# Side-chain replacements in a minibinder against EspC

The target was the excreted virulence factor EspC (type VII ESX diderm) from Corynebacterium.

Target sequence, possibly one domain of the protein: MSGIIIDHTQTLTALARMRADTEEQRQRHASTRPALPPTAVGRAFTDRGAAIAAMLQQVHEAGAARIDALRDTTDAAQAQVRVFGDADKQFGGELS

Starting binder sequence: MEDIALKLQRLFERAPDASAEDVLVNIVAVFYSAGRKDEAIEELKKIGFDVREEGDDIVVYDPEEGKEYVFTRERYERTARRLQ

The two are predicted to dock like this:
Amino acid sequence: MSGIIIDHTQTLTALARMRADTEEQRQRHASTRPALPPTAVGRAFTDRGAAIAAMLQQVHEAGAARIDALRDTTDAAQAQVRVFGDADKQFGGELS
Amino acid sequence: MEDIALKLQRLFERAPDASAEDVLVNIVAVFYSAGRKDEAIEELKKIGFDVREEGDDIVVYDPEEGKEYVFTRERYERTARRLQ
Repeated sequence: MSGIIIDHTQTLTALARMRADTEEQRQRHASTRPALPPTAVGRAFTDRGAAIAAMLQQVHEAGAARIDALRDTTDAAQAQVRVFGDADKQFGGELS
Repeated sequence: MEDIALKLQRLFERAPDASAEDVLVNIVAVFYSAGRKDEAIEELKKIGFDVREEGDDIVVYDPEEGKEYVFTRERYERTARRLQ
């Protein structure tokens, strides 16, 4: 019998790949932080350069939080698939 | 997925003579091209601008200068293509 129940192993393998990709993204994101000098904003704003530099840092940190949330979602999905697999083993073992 | 903050940093560093209007439309365009237009609106509010939407247009008012900037959808889409 084939279909959506091919096995939980294929699902866990895909989730592990997603987790590895997410960790790689996290490391790249963490390796470089914005450090805009306030004077680099085209001198268009008398007093807004520092606020724009702070905005870039805040946007970068929000990106890190999104990557962490993606990892947490992937980990939760893996745990759920493992619970399903464990229940399947118990059921199969009882039906002999 | 490219980090919006680092992309904006590179744009600002490459255009030190940019006008206030160009700085603002570049912020809007970069967020828009990432599918995150609403975040641009919220970040501009945090900086101190009054920002509202009129349809797809983004209206930015600077209370310190008394100036209003209107960015039509066509304008920030064109800017986004140019910044690719």

All structures were computer models, and all effects on binding were predicted from them, not measured.

## The target's loops and the binder's helices

The first candidate changed Ala20 to Pro in the binder's second helix, where alanine rested against target Ala44 and Phe45. Predicted affinity hardly departed from that of the template, the best design so far and at this point the starting sequence. Proline touched the same residues, which suggested that its compact ring was an adequate substitute. The template was kept.

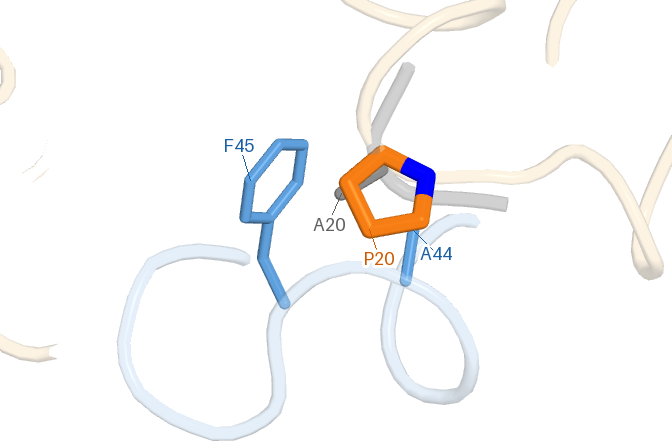
Ala20 to Pro beside target Ala44 and Phe45, with the old side chain gray, the new one orange and target residues blue. Here and below, any dashes link polar atoms that lie close in one sampled model; the discussion ignores those that don't recur across predictions.

The next candidate combined Ala20 to Leu with Glu43 to Arg in the third helix, where glutamate lay against target Met55 and Val59. The pair was predicted to be detrimental to binding. Arginine kept those neighbors, but leucine only grazed target Val41 and Ile52, and binder Val23, Leu24 and Phe49 all lost contact with target Phe45. Disturbed packing around that ring was a plausible cause, although neither replacement was tested alone.

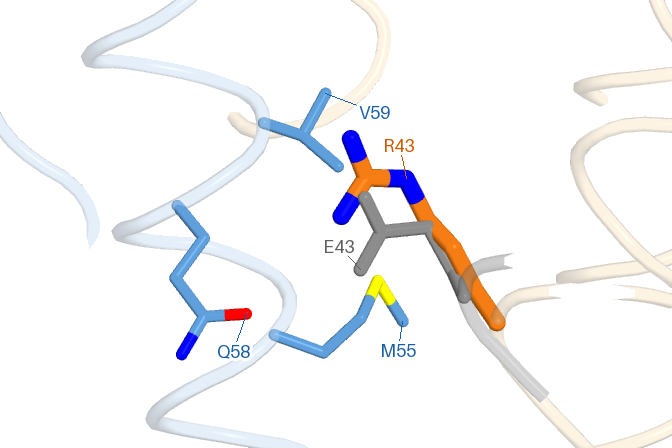
Binder Glu43 to Arg, with target Met55, Gln58 and Val59.

Gln9 to Leu was tried with Asp17 to Trp. Gln9, in the first helix, touched target Pro34 and Leu36 and hydrogen-bonded to the backbone of target Ala35 and Leu36; Asp17, in a loop, had no steady partner. Computed binding went down against the template. Leucine preserved the packing, while tryptophan merely brushed target Arg43. A hydrocarbon side chain cannot form hydrogen bonds, so their loss probably contributed.

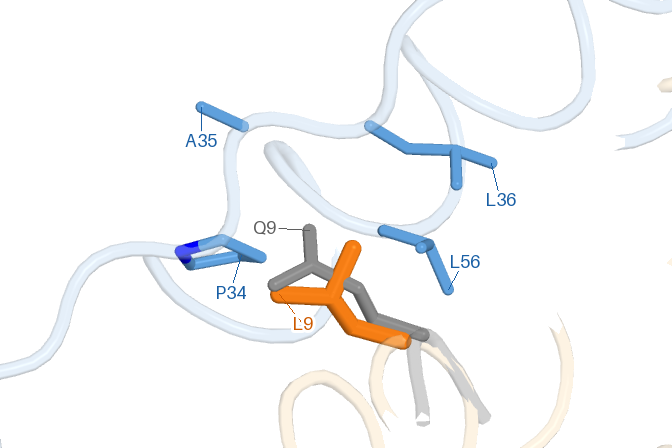
Binder Gln9 to Leu, with target Pro34, Ala35 and Leu36.

Ala5 to Met was paired with Val23 to Tyr. Ala5, in the first helix, sat against target Leu56, Val59 and His60, and Val23, in the second, against target Phe45. Predicted affinity showed a large decline. The binder could not be placed on the target with confidence, so no new contacts could be assigned. Either larger side chain might have crowded the interface.

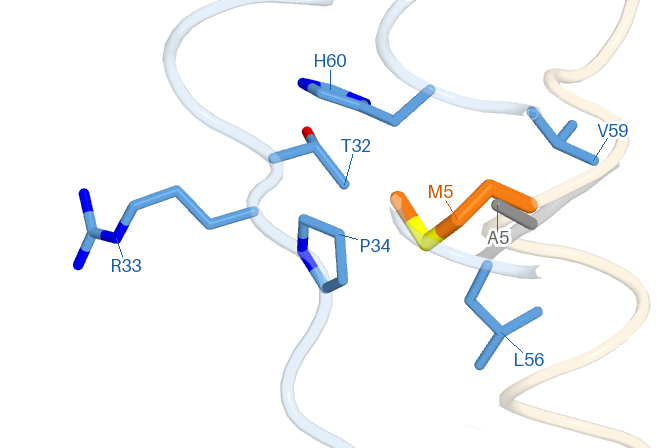
Binder Ala5 to Met, with target Pro34, Leu56, Val59 and His60.

Two loop replacements followed, Asp3 to Asn and Ser19 to Glu. Asp3 touched target His29 and hydrogen-bonded to target His60, whereas Ser19 scarcely reached target Ala44. Relative to the template, the pair was expected to be neutral, and it was not retained. Asparagine kept the hydrogen bond but not the His29 contact, and Glu19 remained peripheral. The bond to the histidine apparently did not require a negative charge.

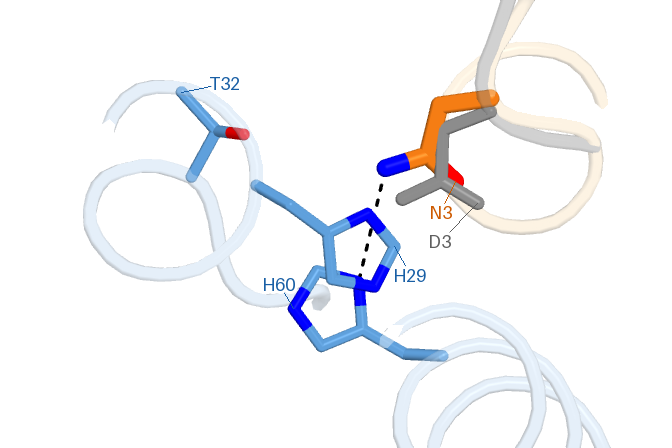
Binder Asp3 to Asn, with target His29, Thr32 and His60.

## The surfaces around target Thr32, Met55 and Phe45

Leu6 to Tyr was combined with Glu43 to Phe. Leu6, in the first helix, lay on target Thr32 and Pro34, and Glu43 on target Met55 and Val59. Modelled binding fell below that of the template. Tyrosine retained only Thr32. Phenylalanine added target Leu56, but binder Glu64 lost its salt bridge to target Arg48. The aromatic rings may have shifted the fit, so that added hydrophobic contact in one place came with losses in others.

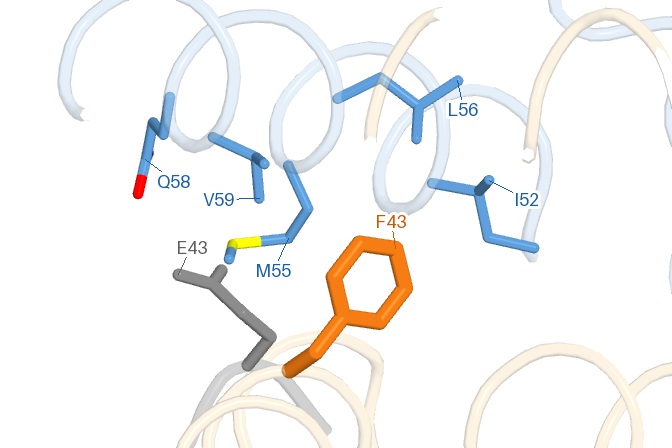
Binder Glu43 to Phe, with target Met55, Leu56 and Val59.

Ala15 to Tyr altered a binder loop residue that had no lasting contact with the target. Predicted affinity was essentially unchanged, and the template stood. Tyrosine found no steady partner either, presumably because the position lay too far from the target for added bulk to matter.

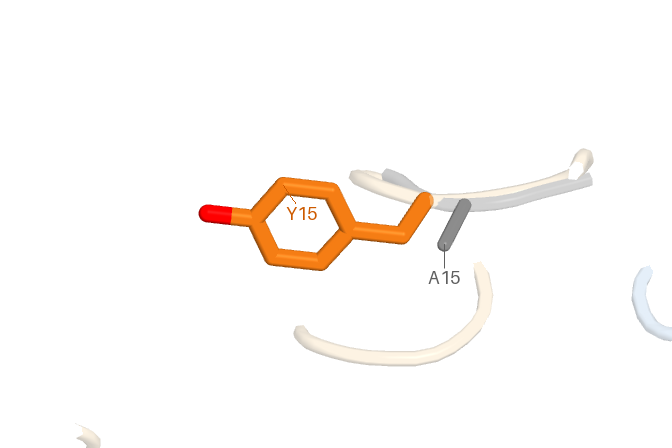
Binder Ala15 to Tyr, with no target residue near enough to be drawn.

Leu6 to Asn and Ala20 to Met came next, changing the leucine on target Thr32 and Pro34 and the alanine on target Ala44 and Phe45. Together they were predicted to impair binding. Asparagine hydrogen-bonded to the side chain and backbone of Thr32 but left Pro34. Methionine met target Phe45 and Arg48, while binder Leu24 and Phe49 lost Phe45. New hydrogen bonds must repay the cost of removing water from polar groups, and these may not have offset the lost packing.

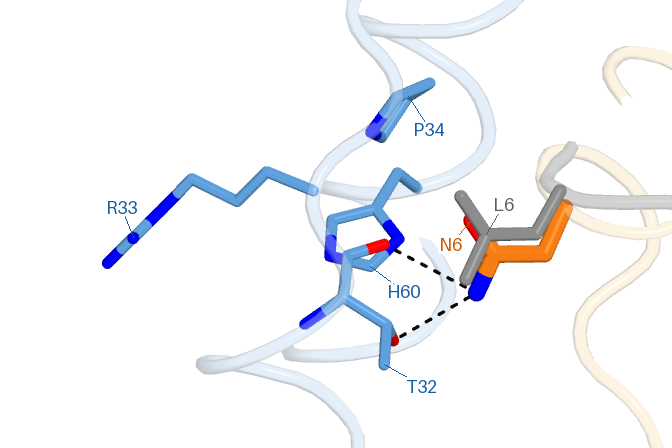
Binder Leu6 to Asn, with target Thr32, Arg33 and Pro34.

Val23 to Gln was made alone, at a second-helix position touching target Phe45. Computed binding went up, and this candidate became the template. Glutamine still lay against the ring. Binder Phe12 now reached it too, binder Ala5 reached target Pro34, and the backbone of binder Pro16 hydrogen-bonded to that of target Arg43, although binder Glu64 lost its salt bridge to target Arg48. The longer, flexible side chain perhaps helped indirectly, by letting the binder settle against the target's loops.

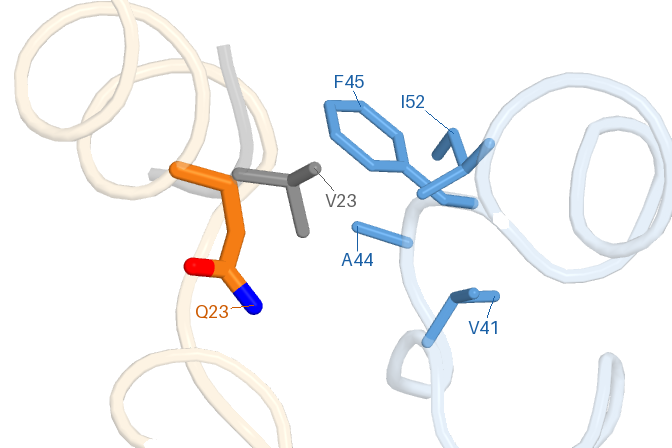
Binder Val23 to Gln, with target Val41, Ala44, Phe45 and Ile52.

## The binder's first and third helices

Ala5 to Val was joined with Glu39 to Asp. Ala5 was now surrounded by target Pro34, Leu56, Val59 and His60, and Glu39, in the third helix, formed a salt bridge with target Arg66. Predicted affinity declined sharply from the new template. Valine kept alanine's neighbors, but binder Asp3 lost target His29 and His60, binder Leu6 lost target Pro34, and Asp39 had no steady partner. The branched valine may have displaced the start of the first helix, while aspartate was probably too short for the salt bridge.

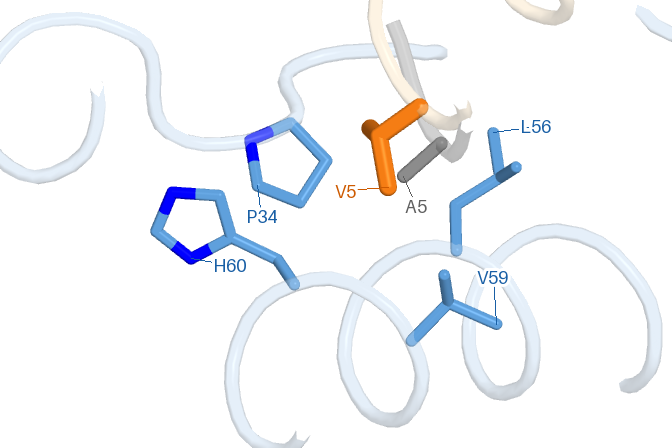
Binder Ala5 to Val, with target Pro34, Leu56, Val59 and His60.

Leu8 to Val and Gln9 to Lys changed adjacent residues of the first helix. Leu8 touched target Leu56, and Gln9 hydrogen-bonded to the backbone of target Ala35 and Leu36. The pair was expected to be strongly detrimental. Valine still met Leu56, and lysine lay along target Pro34, Ala35 and Leu36 without the hydrogen bonds. Binder Glu13 also lost target Leu36, and binder Glu39 its salt bridge. As with leucine at position 9, packing seemed a poor substitute for the amide, though the smaller Val8 may have shared the blame.

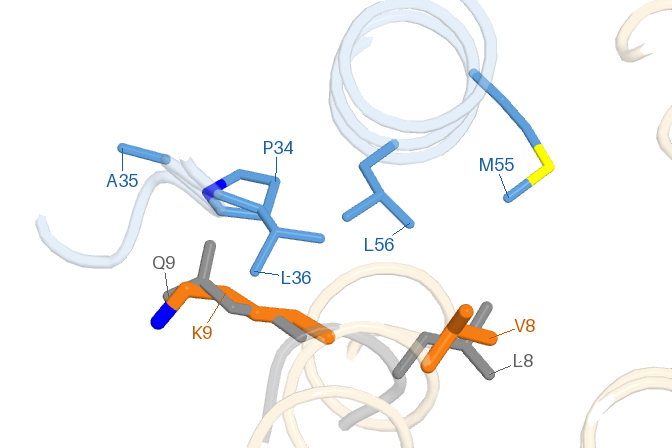
Binder Gln9 to Lys and Leu8 to Val, with target Pro34, Ala35, Leu36, Met55 and Leu56.

Glu43 to Ala was tried with Glu64 to Ile. Glu43 rested on target Met55 and Val59 and hydrogen-bonded to target Gln58; Glu64, in a loop, now only skimmed target Arg48. Modelled binding rose, and both replacements entered the template. Alanine kept just Met55, and isoleucine made little contact with Arg48, so the contacts did not explain the gain. Removing a charge beside a hydrophobic patch may have helped, without the bulk of the earlier arginine or phenylalanine, but neither replacement could be credited separately.

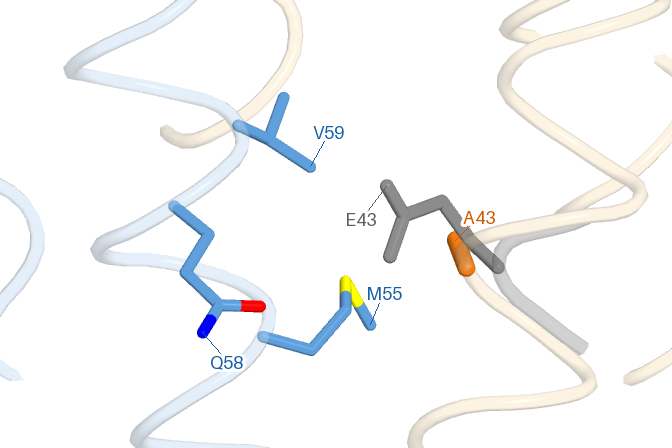
Binder Glu43 to Ala, with target Met55, Gln58 and Val59.

Glu13 to Leu, at a first-helix position touching target Leu36, was accompanied by Gly66 to Asp, at a third-strand position without steady target contact. Predicted affinity stayed near that of the template, which was kept. Leucine also touched Leu36, and aspartate found no partner. The methylene groups of glutamate may already have supplied the packing available there.

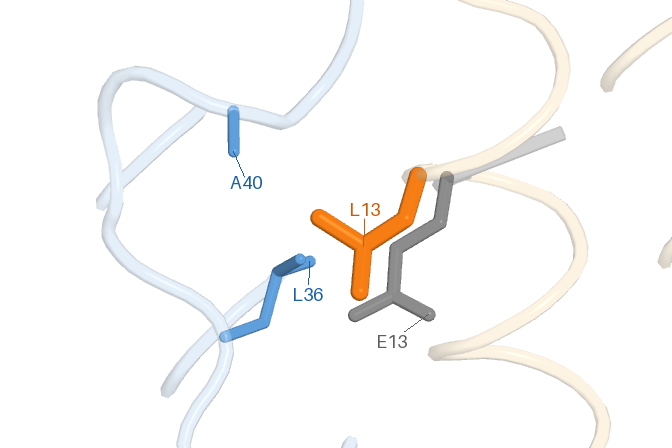
Binder Glu13 to Leu, with target Leu36 and Ala40.

Lys46 to Arg was combined with Phe49 to Leu. Lys46, in the third helix, touched and hydrogen-bonded to target Gln58, and Phe49, in the following loop, lay against target Phe45 and Arg48. The pair was predicted to be neutral and was not carried forward. Arginine reproduced the contacts of lysine, whereas leucine kept only a faint contact with Arg48. The binder's aromatic ring thus seemed dispensable, unless the two replacements had offsetting effects.

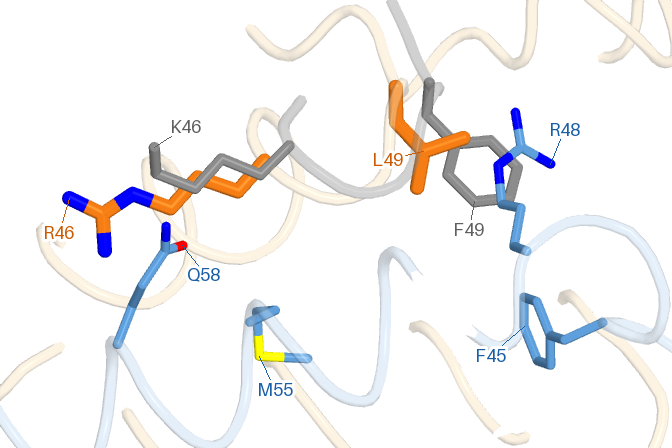
Binder Lys46 to Arg and Phe49 to Leu, with target Phe45, Arg48, Met55 and Gln58.

Ala5 to Val was next paired with Leu24 to Met. Ala5 sat among target Pro34, Leu56, Val59 and His60, and Leu24, in the second helix, touched target Phe45. Computed binding was down against the template. Valine lost Leu56, methionine had no steady contact, and binder Ile4 lost target Val59. Binder Asp3 again parted from target His29 and His60. This recurrence with a different companion replacement pointed to crowding by valine, although Met24 may also have contributed.

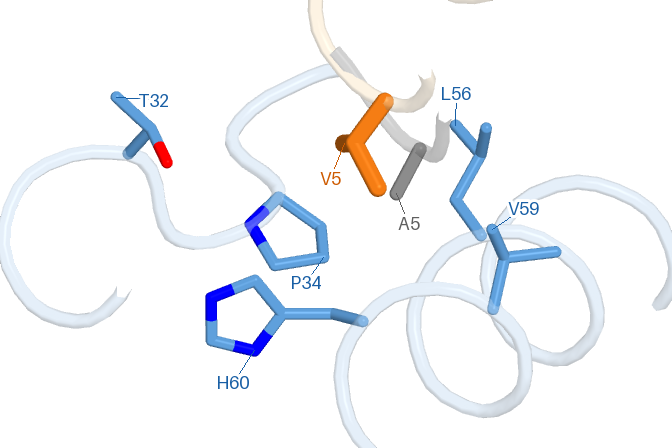
Binder Ala5 to Val, with target Thr32, Pro34, Leu56, Val59 and His60.

## The target's arginines and neighboring hydrophobic surfaces

Arg36 to Glu and Ile64 to Leu both altered binder loops. Arg36 stood near the similarly charged target Arg66, and Ile64 scarcely touched target Arg48. Predicted affinity improved, and the candidate became the template. Glu36 lay against Arg66 and formed a salt bridge with it, while Leu64 settled onto Arg48. Turning repulsion into attraction was a likely reason, but the closer fit of leucine could also have counted.

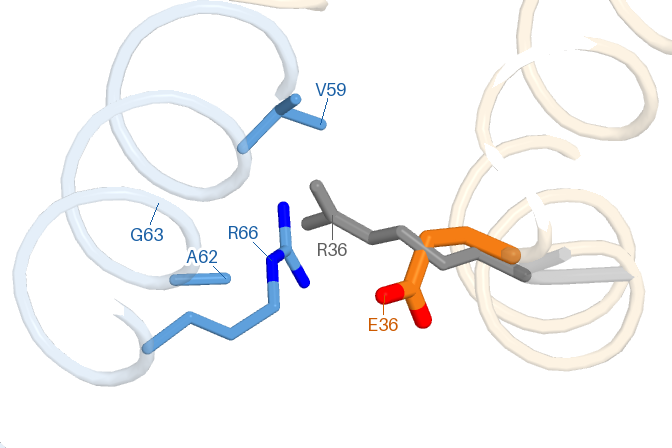
Binder Arg36 to Glu, with target Val59, Ala62 and Arg66.

Ile4 to Tyr and Gln9 to Trp were made in the first helix, where Ile4 touched target Val59 and Gln9 hydrogen-bonded to the backbone of target Ala35 and Leu36. The pair was expected to be highly detrimental to binding. Tyrosine kept Val59, and tryptophan covered target Pro34, Ala35 and Leu36 but made no hydrogen bonds. Binder Phe12 and Glu13 lost Leu36, and binder Ala5 lost Pro34. The missing amide probably mattered again, perhaps compounded by the bulk of either ring.

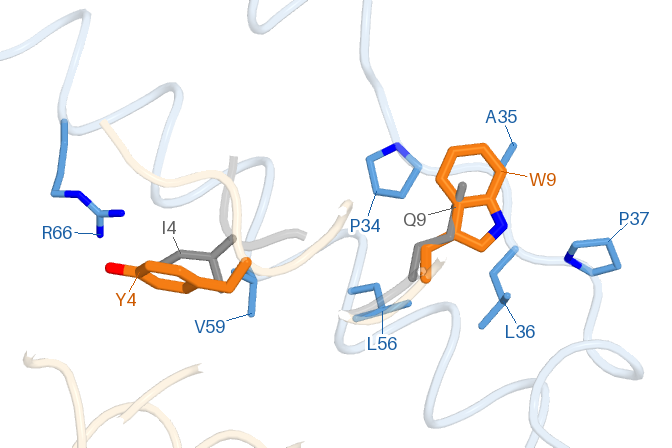
Binder Gln9 to Trp and Ile4 to Tyr, with target Pro34, Ala35, Leu36 and Val59.

Ala20 to Met was then made alone, where alanine touched target Phe45. Modelled binding was flat, and the template was unchanged. Methionine contacted target Ala44 as well as Phe45, so the site appeared to accept a flexible side chain without rewarding it. This cast suspicion on Asn6 in the earlier pairing with Met20, although the template had since changed.

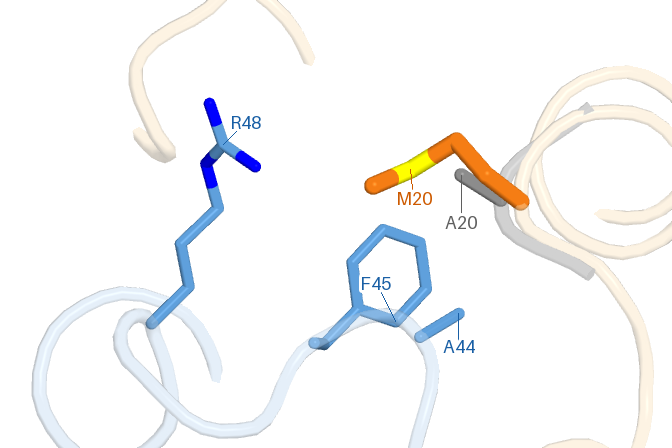
Binder Ala20 to Met, with target Ala44, Phe45 and Arg48.

Ala5 to Ser changed the first-helix residue that, in this template, met target Pro34, Val59 and His60. Predicted affinity showed no clear departure, and alanine was retained. Serine kept those contacts and added target Leu56. Set beside the valine and methionine candidates, this suggested that small size mattered more here than hydrophobicity.

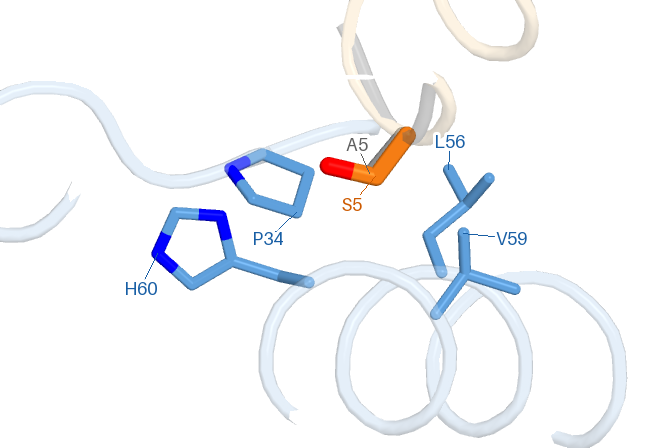
Binder Ala5 to Ser, with target Pro34, Leu56, Val59 and His60.

## The whole interface

The best design carried Val23 to Gln, Arg36 to Glu, Glu43 to Ala and Glu64 to Leu, the last by way of isoleucine. Its predicted binding was far better than that of the starting design, and its interface was modelled with confidence.

Final binder sequence: MEDIALKLQRLFERAPDASAEDQLVNIVAVFYSAGEKDEAIEALKKIGFDVREEGDDIVVYDPLEGKEYVFTRERYERTARRLQ

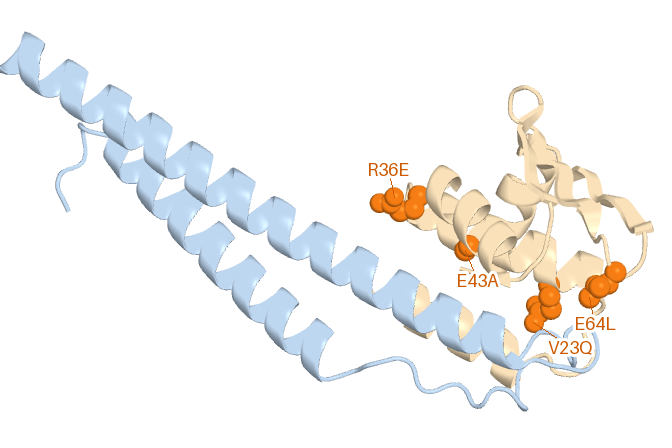
The final complex, with the target pale blue, the binder pale orange and side chains that differ from the start as orange spheres.

In the binder's first helix, the predictions favored glutamine at position 9, hydrogen-bonded to the backbone of target Ala35 and Leu36, and a small residue, alanine or serine, at position 5. Around them, binder Ile4, Leu6, Leu8 and Phe12 supplied hydrophobic packing, and either aspartate or asparagine at position 3 bonded to target His60. Target Phe45 was enclosed by binder Phe12, Ala20, Gln23, Leu24 and Phe49. Glutamine was preferred to valine at position 23, the only gain traced to a single replacement, while position 20 tolerated proline and methionine.

Along the target's helix, the favored design placed binder Ala43 and Ile47 against target Met55 and offered acidic partners to the arginines: binder Glu36 and Glu39 for target Arg66, and binder Asp62, with packing from Leu64, for target Arg48. The predictions disfavored candidates that removed the amide at binder position 9, put valine or methionine at 5, replaced Leu6, placed a large side chain at 43 or shortened Glu39. Each of those cautions rested on paired replacements, and those that recurred with different partners, especially at positions 5 and 9, were the best supported.